Researcher: A valine sits just after a proline in a helix of our target, a bacterial SCP2 sterol-binding domain-containing protein, with several lysines nearby. The starting minibinder meets this site with two helices and a long acidic loop.

The target sequence is MGEIRIIGELNGLGATLLPIMEQNVDNPDRMKKLRGITGSLTATEKSTGVTITIIFDKGAISLKDGPVEKPSAALWADFETVAAYSSGELNPVVGVITGRIKVRGNILKLLKMATIVRSD

The starting binder is SSLWSIAEYEELWDKLEKKLDELGDEDDEDDEEEDDMDLDSDKYSDDEIREKLADFLIKKLDKLEEKEQ

Backbone model:
């Protein structure tokens, strides 16, 4: 439990987020909310098109280069917005209503899954 | 008045997060199509996205509060 499985190459977005994800899987309070989830979240950095998918399977977490066919949710944001969310600086709903974050899919699962990259 | 202030969206979003956290032992089997949304700013105007999100937040909170009762 506390290891992120890497699938494929570790791209720039994945390399940026991986240390935060590793810190979170070592945090029991954070994992309490995540261990029941089965699903996937695809995130695309808008300026570069770089895409990762984070895969959740009942506490097992994988970080994959690129998209998957039918993710539970997908989001698009530039890197500054991802960093602002991760730091707790940006409320995700504000990001959506101001156009900083585009979202498609299951919003509630997205909310839960995205906490894996929260650093605050 | 179909537009809420940013603070109103934040309040309801925070309330929803709290409710979901309180239900943290639920299975993922009720994550069906009614929770799916398309908030694509290339497809919908800002007002349409805000209305879709507001409607979702109200309906979901009402549904979760019914479960509590």

Modeller: All structures and binding effects here are computed estimates, untested by experiment. Each round is compared with the best design so far.

Researcher: Binder Leu16, in the first helix, only grazes target Leu108. Is the L16G variant going to bind worse?

Modeller: Yes, far worse in the prediction, with no reliable bound pose. So light a contact hardly explains that. Glycine probably destabilizes the helix and leaves a hole in the binder's core.

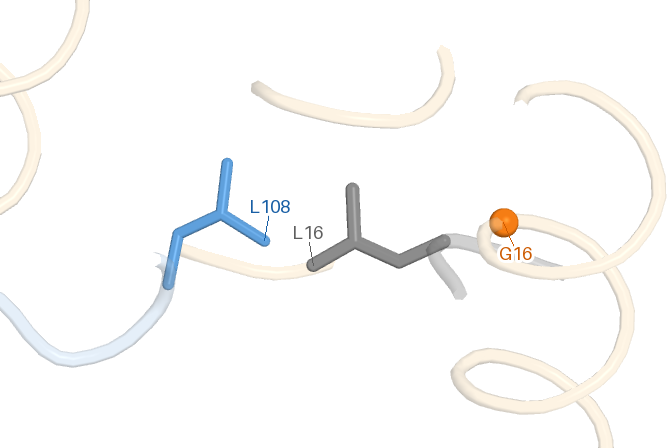
L16G beside target Leu108, with the old side chain gray, the new one orange and target residues blue. In every panel, a dashed line is a polar contact in that particular model; the discussion ignores those that don't recur across predictions.

Researcher: Binder Glu32, in the loop, brushes target Asn106. Is E32D enhancing, neutral or detrimental for affinity?

Modeller: Neutral, as modelled. The shorter acid makes no lasting target contact, but there seems little to lose.

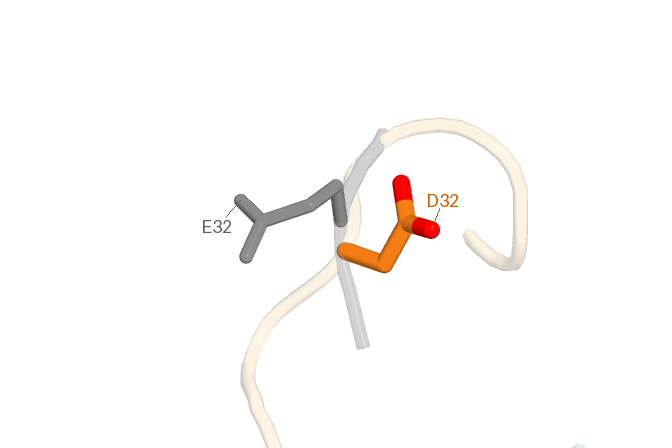
E32D, with no target residue near enough to draw.

Researcher: Binder Leu53, in the second helix, rests on target Val93. Does L53M strengthen binding?

Modeller: Yes, predicted binding strengthens, and M53 is carried forward. Methionine reaches target Val93, Val96 and Ile97, and binder Ile49 now meets Val96 too, although binder Arg50 loses a hydrogen bond to the Ile97 backbone. A longer, flexible chain probably fits this hydrophobic patch more fully.

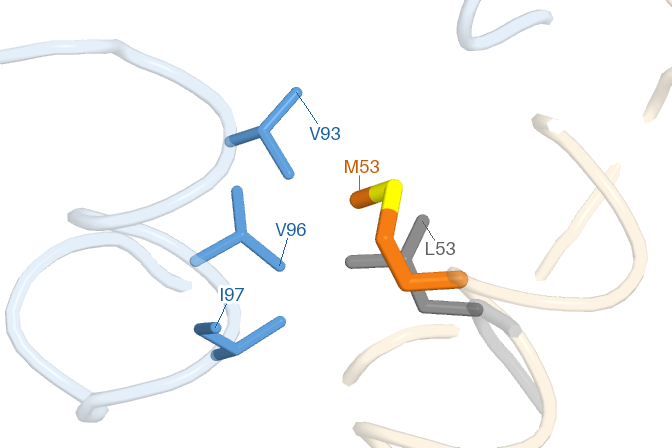
L53M with target Val93, Val96 and Ile97.

Researcher: Take D28E, M37Q and I58A together. Binder Asp28 skims several target residues, including Lys109, and Ile58 has no steady partner. Binder Met37 lies against target Ile107 and bonds backbone to backbone with Gly105. Will this variant bind worse?

Modeller: No, about equally in the prediction, so it isn't kept. The pose shifts: binder Gln37 pairs with the backbone of target Ile107, and binder Leu39 takes over Gly105. Binder Glu28 and Ala58 make no steady contact. The loop appears able to trade one backbone pairing for another.

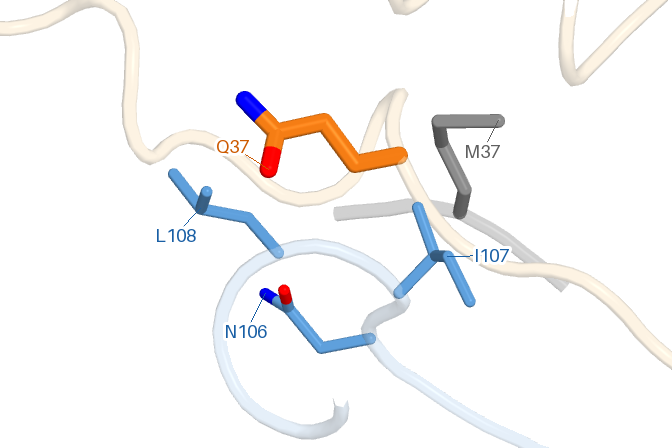
M37Q near target Asn106, Ile107 and Leu108, with the old binder laid onto the new pose.

Researcher: Binder Asp46, in the second helix, has no regular target partner. How would you classify D46K?

Modeller: Neutral for predicted affinity. The lysine only skims target Ile97 and Thr98. A salt bridge appears between binder Glu17 and target Arg118, without evident benefit.

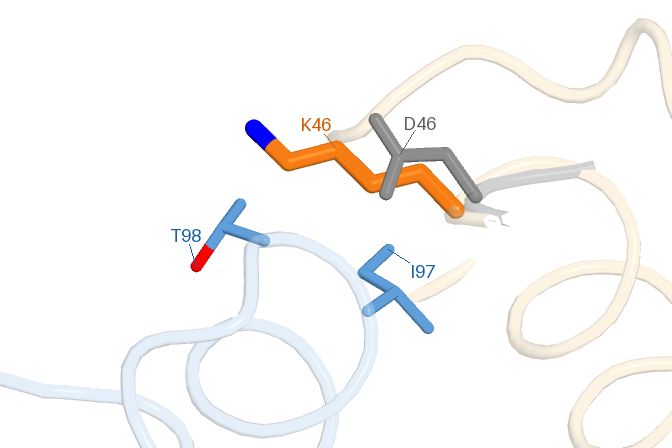
D46K with target Ile97 and Thr98.

Researcher: Binder Ser41, in the loop, lightly touches target Lys102. Does S41N strengthen binding?

Modeller: No, computed binding stays about the same. Asparagine hydrogen-bonds to the backbone of target Gly99, but an exposed bond may do little more than replace one to water.

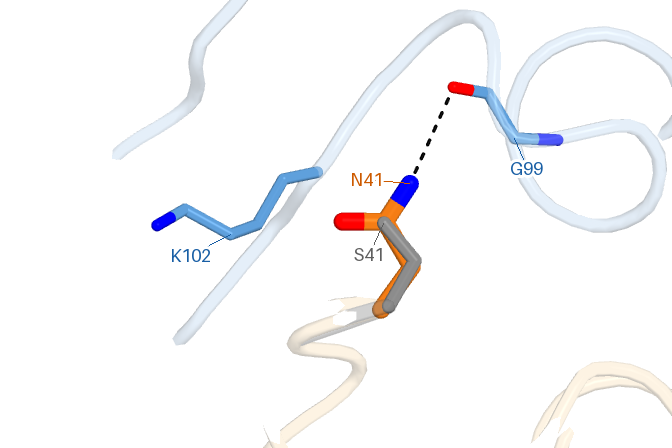
S41N with target Gly99 and Lys102.

Researcher: Now D40H, R50I and M53W. Binder Asp40 forms a salt bridge with target Lys102, Arg50 leans on target Ile97, and Met53 covers the hydrophobic patch. Is the combination going to bind worse?

Modeller: Yes, it is predicted to be far worse, and no dependable pose emerges. Tryptophan may crowd the patch and histidine gives up the negative charge, but no single swap can be blamed.

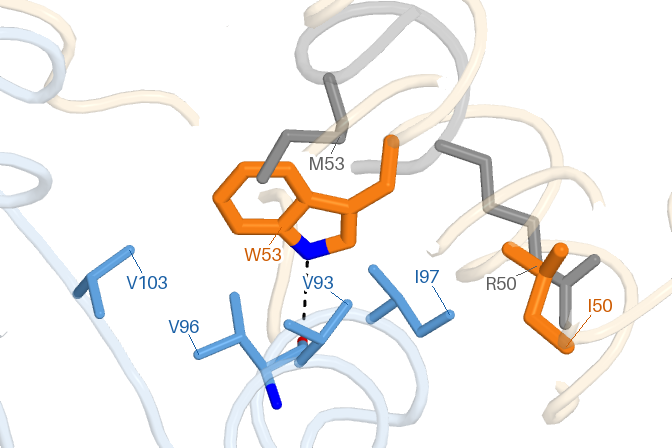
M53W and R50I with target Val93, Val96, Ile97 and Val103.

Researcher: Binder Trp13, in the first helix, contacts target Asn91, Pro92, Val93 and Leu111. Is W13Y enhancing, neutral or detrimental?

Modeller: Enhancing, by prediction, so it joins L53M in the best design so far. Tyrosine keeps the same partners, while binder Leu57 gains target Val93 and binder Glu17 pairs with target Arg118. The smaller ring may let both helices settle closer.

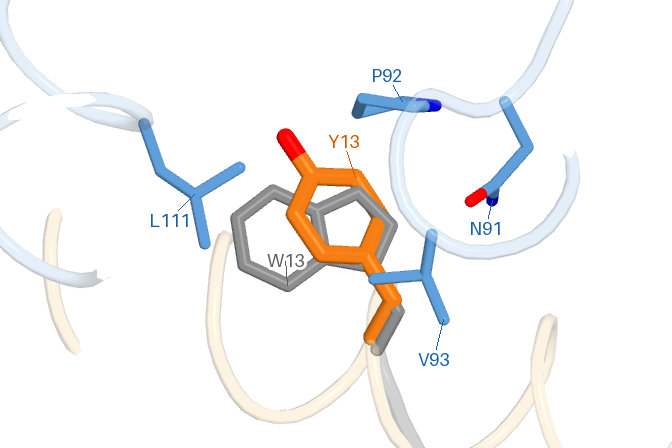
W13Y with target Asn91, Pro92, Val93 and Leu111.

Researcher: A turn away, binder Tyr9 lies over target Val93 and Ile97. Does Y9A strengthen binding?

Modeller: No, modelled binding gets weaker. Alanine scarcely reaches target Val93, Val94 and Ile97, and binder Phe56 loses target Leu111. A methyl group is probably too small to cover these hydrophobic side chains.

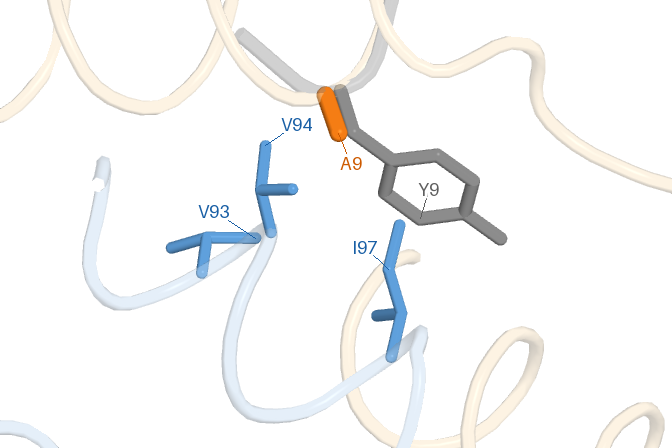
Y9A with target Val93, Val94 and Ile97.

Researcher: Binder Asp31, in the loop, currently has no stable target contact. Will D31E bind worse?

Modeller: No, it is expected to bind about equally. Glutamate forms a salt bridge with target Lys112, but a solvent-exposed pair on a mobile loop may be worth little.

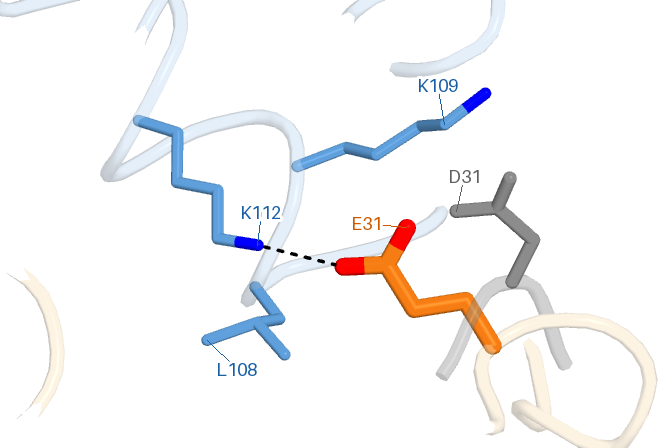
D31E with target Leu108, Lys109 and Lys112.

Researcher: Consider D36Q, D42K and K60A. Binder Asp36 sits against target Gly105, Asp42 brushes target Lys102, and Lys60 rests on target Leu108. How do you classify the set?

Modeller: Neutral in the models. Binder Gln36 stays on Gly105, while Lys42 and Ala60 hold no target contact. The lost interactions look peripheral, though opposing effects could cancel.

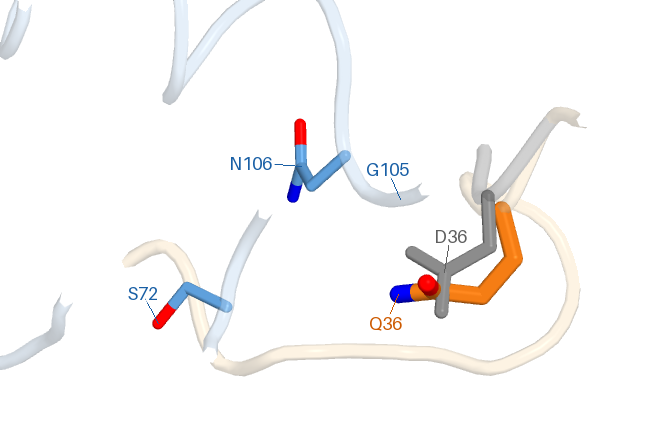
D36Q with target Ser72, Gly105 and Asn106.

Researcher: Binder Leu57, in the second helix, meets target Val93. Does L57W strengthen binding?

Modeller: No, predicted binding gets much weaker. Tryptophan still touches Val93, but in the binder's first helix Tyr13 loses target Asn91, Glu17 loses Arg118 and Leu20 loses Leu108. The bulky ring may push that helix out of place.

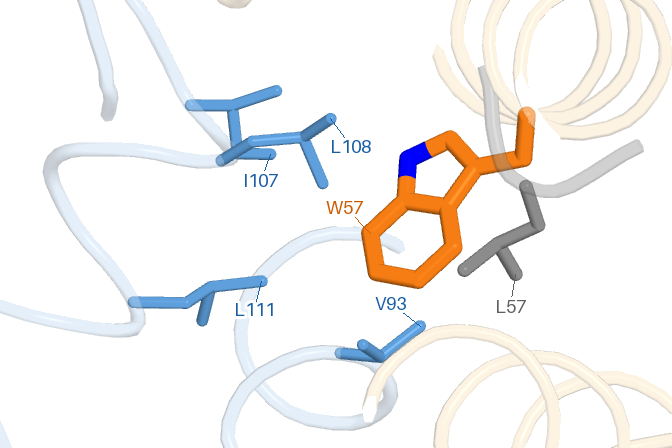
L57W with target Val93, Ile107, Leu108 and Leu111.

Researcher: And L57I, replacing the same leucine on target Val93? Is that going to bind worse?

Modeller: Yes, far worse, as computed. Isoleucine hardly reaches Val93, binder Tyr13 and Glu17 lose the same partners, and binder Leu20 leaves target Lys112. Isoleucine is leucine's size but branches nearer the backbone, so both results suggest that this position needs leucine's particular shape.

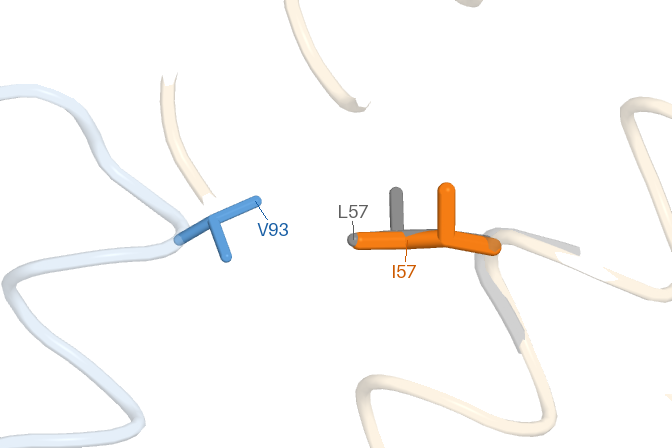
L57I with target Val93.

Researcher: Next come Y9L, D36Y and F56Q. Binder Tyr9 covers target Val93 and Ile97, Asp36 touches target Gly105, and Phe56 spans target Ile107, Leu108 and Leu111. Enhancing, neutral or detrimental?

Modeller: Strongly detrimental to predicted affinity. Binder Leu9 keeps only Ile97, Gln56 misses Leu111, and Tyr36 remains on Gly105. Binder Met53 also loses Ile97. Removing both aromatic rings plausibly thins the hydrophobic contact, though the swaps can't be separated.

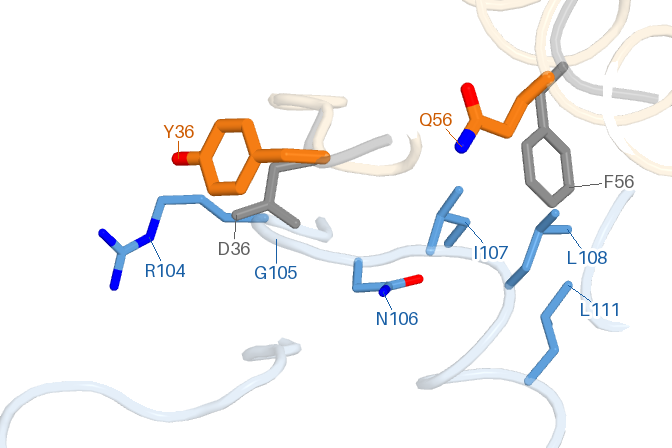
F56Q and D36Y with target residues Arg104 through Leu108 and Leu111.

Researcher: What about D36E, D40N and M53L? Binder Asp36 adjoins target Gly105, Asp40 pairs with target Lys102, and Met53 reaches target Val93, Val96 and Ile97. Do they strengthen binding?

Modeller: No, expected binding gets much weaker. Binder Glu36 adds a hydrogen bond to the target Asn106 backbone, but Asn40 touches Lys102 without a salt bridge, and Leu53 misses Ile97. Undoing the earlier methionine gain likely contributes, and the lost charge may too.

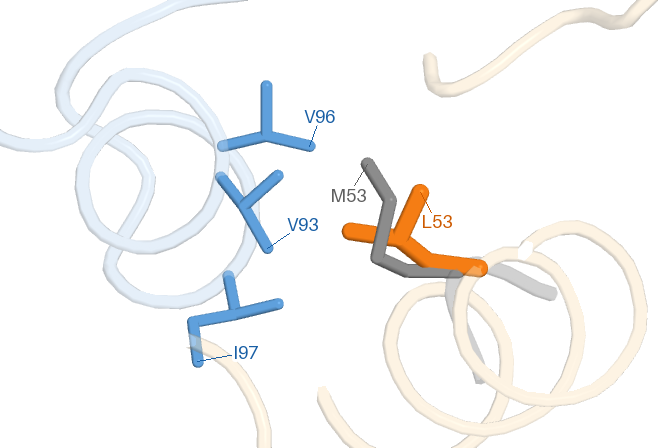
M53L with target Val93, Val96 and Ile97.

Researcher: E32K reverses the charge of binder Glu32, which grazes target Asn106. Will it bind worse?

Modeller: No, about equally in the prediction. Lysine grazes Asn106 as well, and binder Asp31 pairs with target Lys109. Together with E32D, this suggests that position 32 is too loosely engaged for charge to matter.

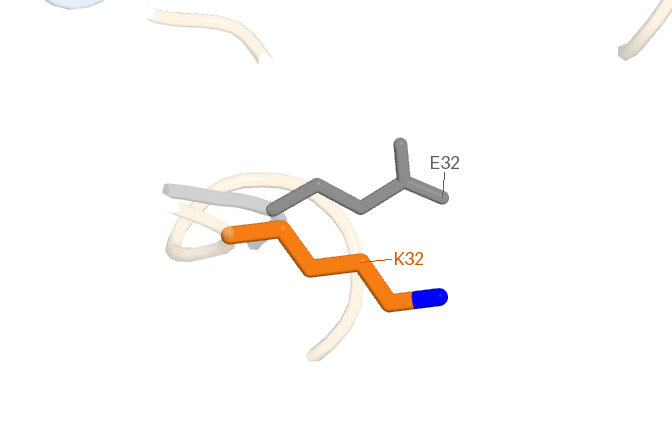
E32K, with no target residue within drawing range.

Researcher: Take E10R, D21W and M37Y. Binder Glu10 lies on target Asn91 and Val94, Asp21 forms a salt bridge with target Lys33, and Met37 holds target Gly105 and Ile107. How do you classify them?

Modeller: Neutral, as modelled. Binder Arg10 and Tyr37 retain those contacts, and Trp21 rests against Lys33 without the charge pairing. Preserved packing and backbone bonding may explain the tolerance.

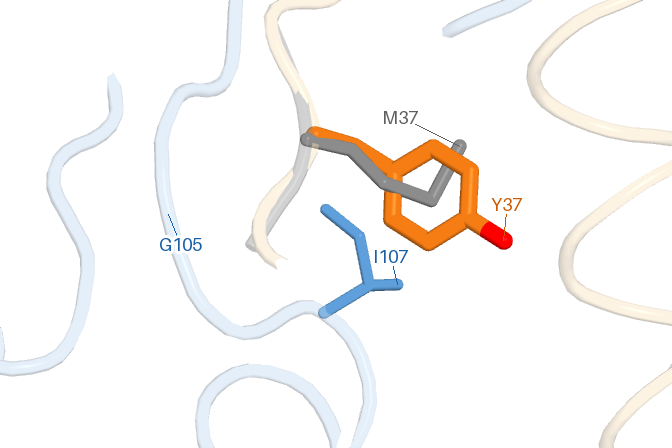
M37Y with target Gly105 and Ile107.

Researcher: M37D alone puts an acid where binder Met37 touches target Ile107 and bonds to the Gly105 backbone. Does it strengthen binding?

Modeller: No, predicted binding stays about the same. As in the glutamine variant, the pairing slides: binder Asp37 bonds to the Ile107 backbone, and binder Leu39 moves from target Val103 to Gly105. Position 37 seems to work mainly through its backbone.

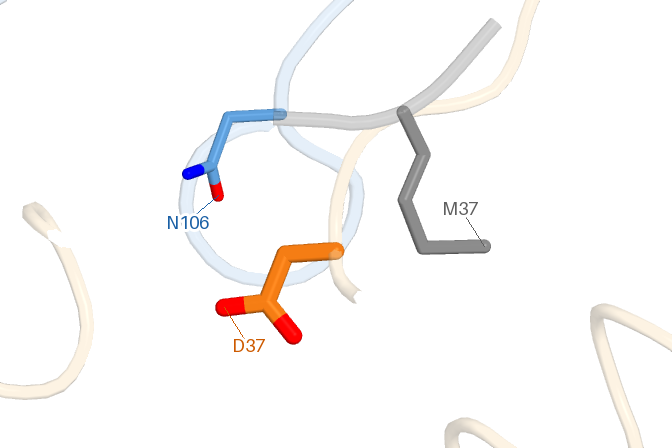
M37D near target Asn106, with the old binder overlaid on the new pose.

Researcher: Now E17Q, D35N and D38E. Binder Glu17 has a salt bridge with target Arg118, Asp38 has one with target Arg104, and Asp35 has no steady partner. Is this variant going to bind worse?

Modeller: No, it is predicted to bind better, and all three swaps are kept. Binder Gln17 hydrogen-bonds to target Lys33 and the Leu111 backbone. Binder Asn35 nestles against target Asn106 and Leu108 and pairs with the Ile107 backbone, while Glu38 still touches Arg104. Binder Asp30 also engages target Asn106, Lys109 and Lys112. Better seating of the loop may outweigh the two lost salt bridges, but no swap can be credited alone.

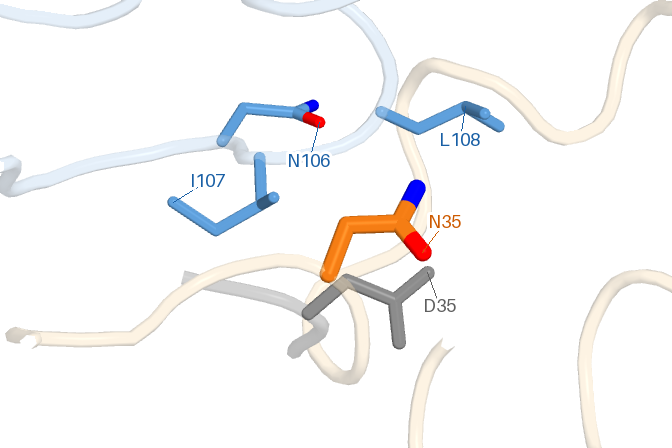
D35N with target Asn106, Ile107 and Leu108.

Researcher: Which design is best overall?

Modeller: That one, carrying W13Y, E17Q, D35N, D38E and L53M. It is predicted to bind far better than the start, with a confidently modelled interface.

Its sequence is SSLWSIAEYEELYDKLQKKLDELGDEDDEDDEEENDMELDSDKYSDDEIREKMADFLIKKLDKLEEKEQ

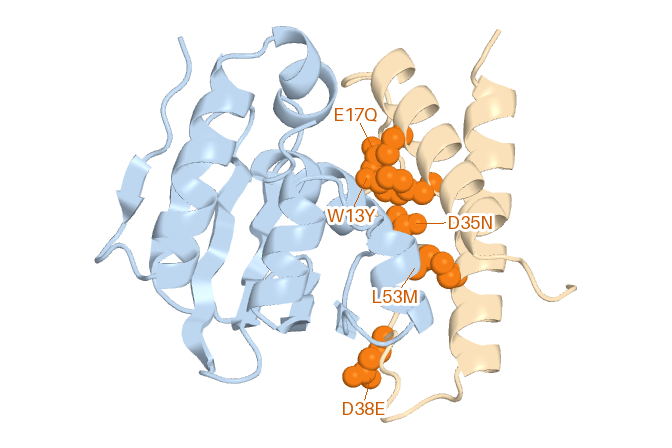
The final complex, with the target pale blue, the binder pale orange and side chains changed from the start as orange spheres.

Researcher: So what does this target want from a binder?

Modeller: The predictions favor closely fitted hydrophobic cover around target Val93, Val96 and Ile97: on the binder, a large ring at 9, tyrosine over tryptophan at 13, methionine at 53 and leucine at 57. They favor keeping binder Leu16, probably for the fold, and, less certainly, Phe56 against target Ile107 and Leu108.

In the best model, binder Asn35, Met37 and Leu39 pair with the backbones of target Ile107, Gly105 and Val103, and Gln17 supplies an amide for hydrogen bonding. Acidic side chains face the target's lysines, but extra salt bridges alone bring no predicted gain. Binder Asp40 is prudent to keep, though its effect is never isolated. The predictions argue against glycine at 16, alanine at 9, and either extra bulk or early branching at 57.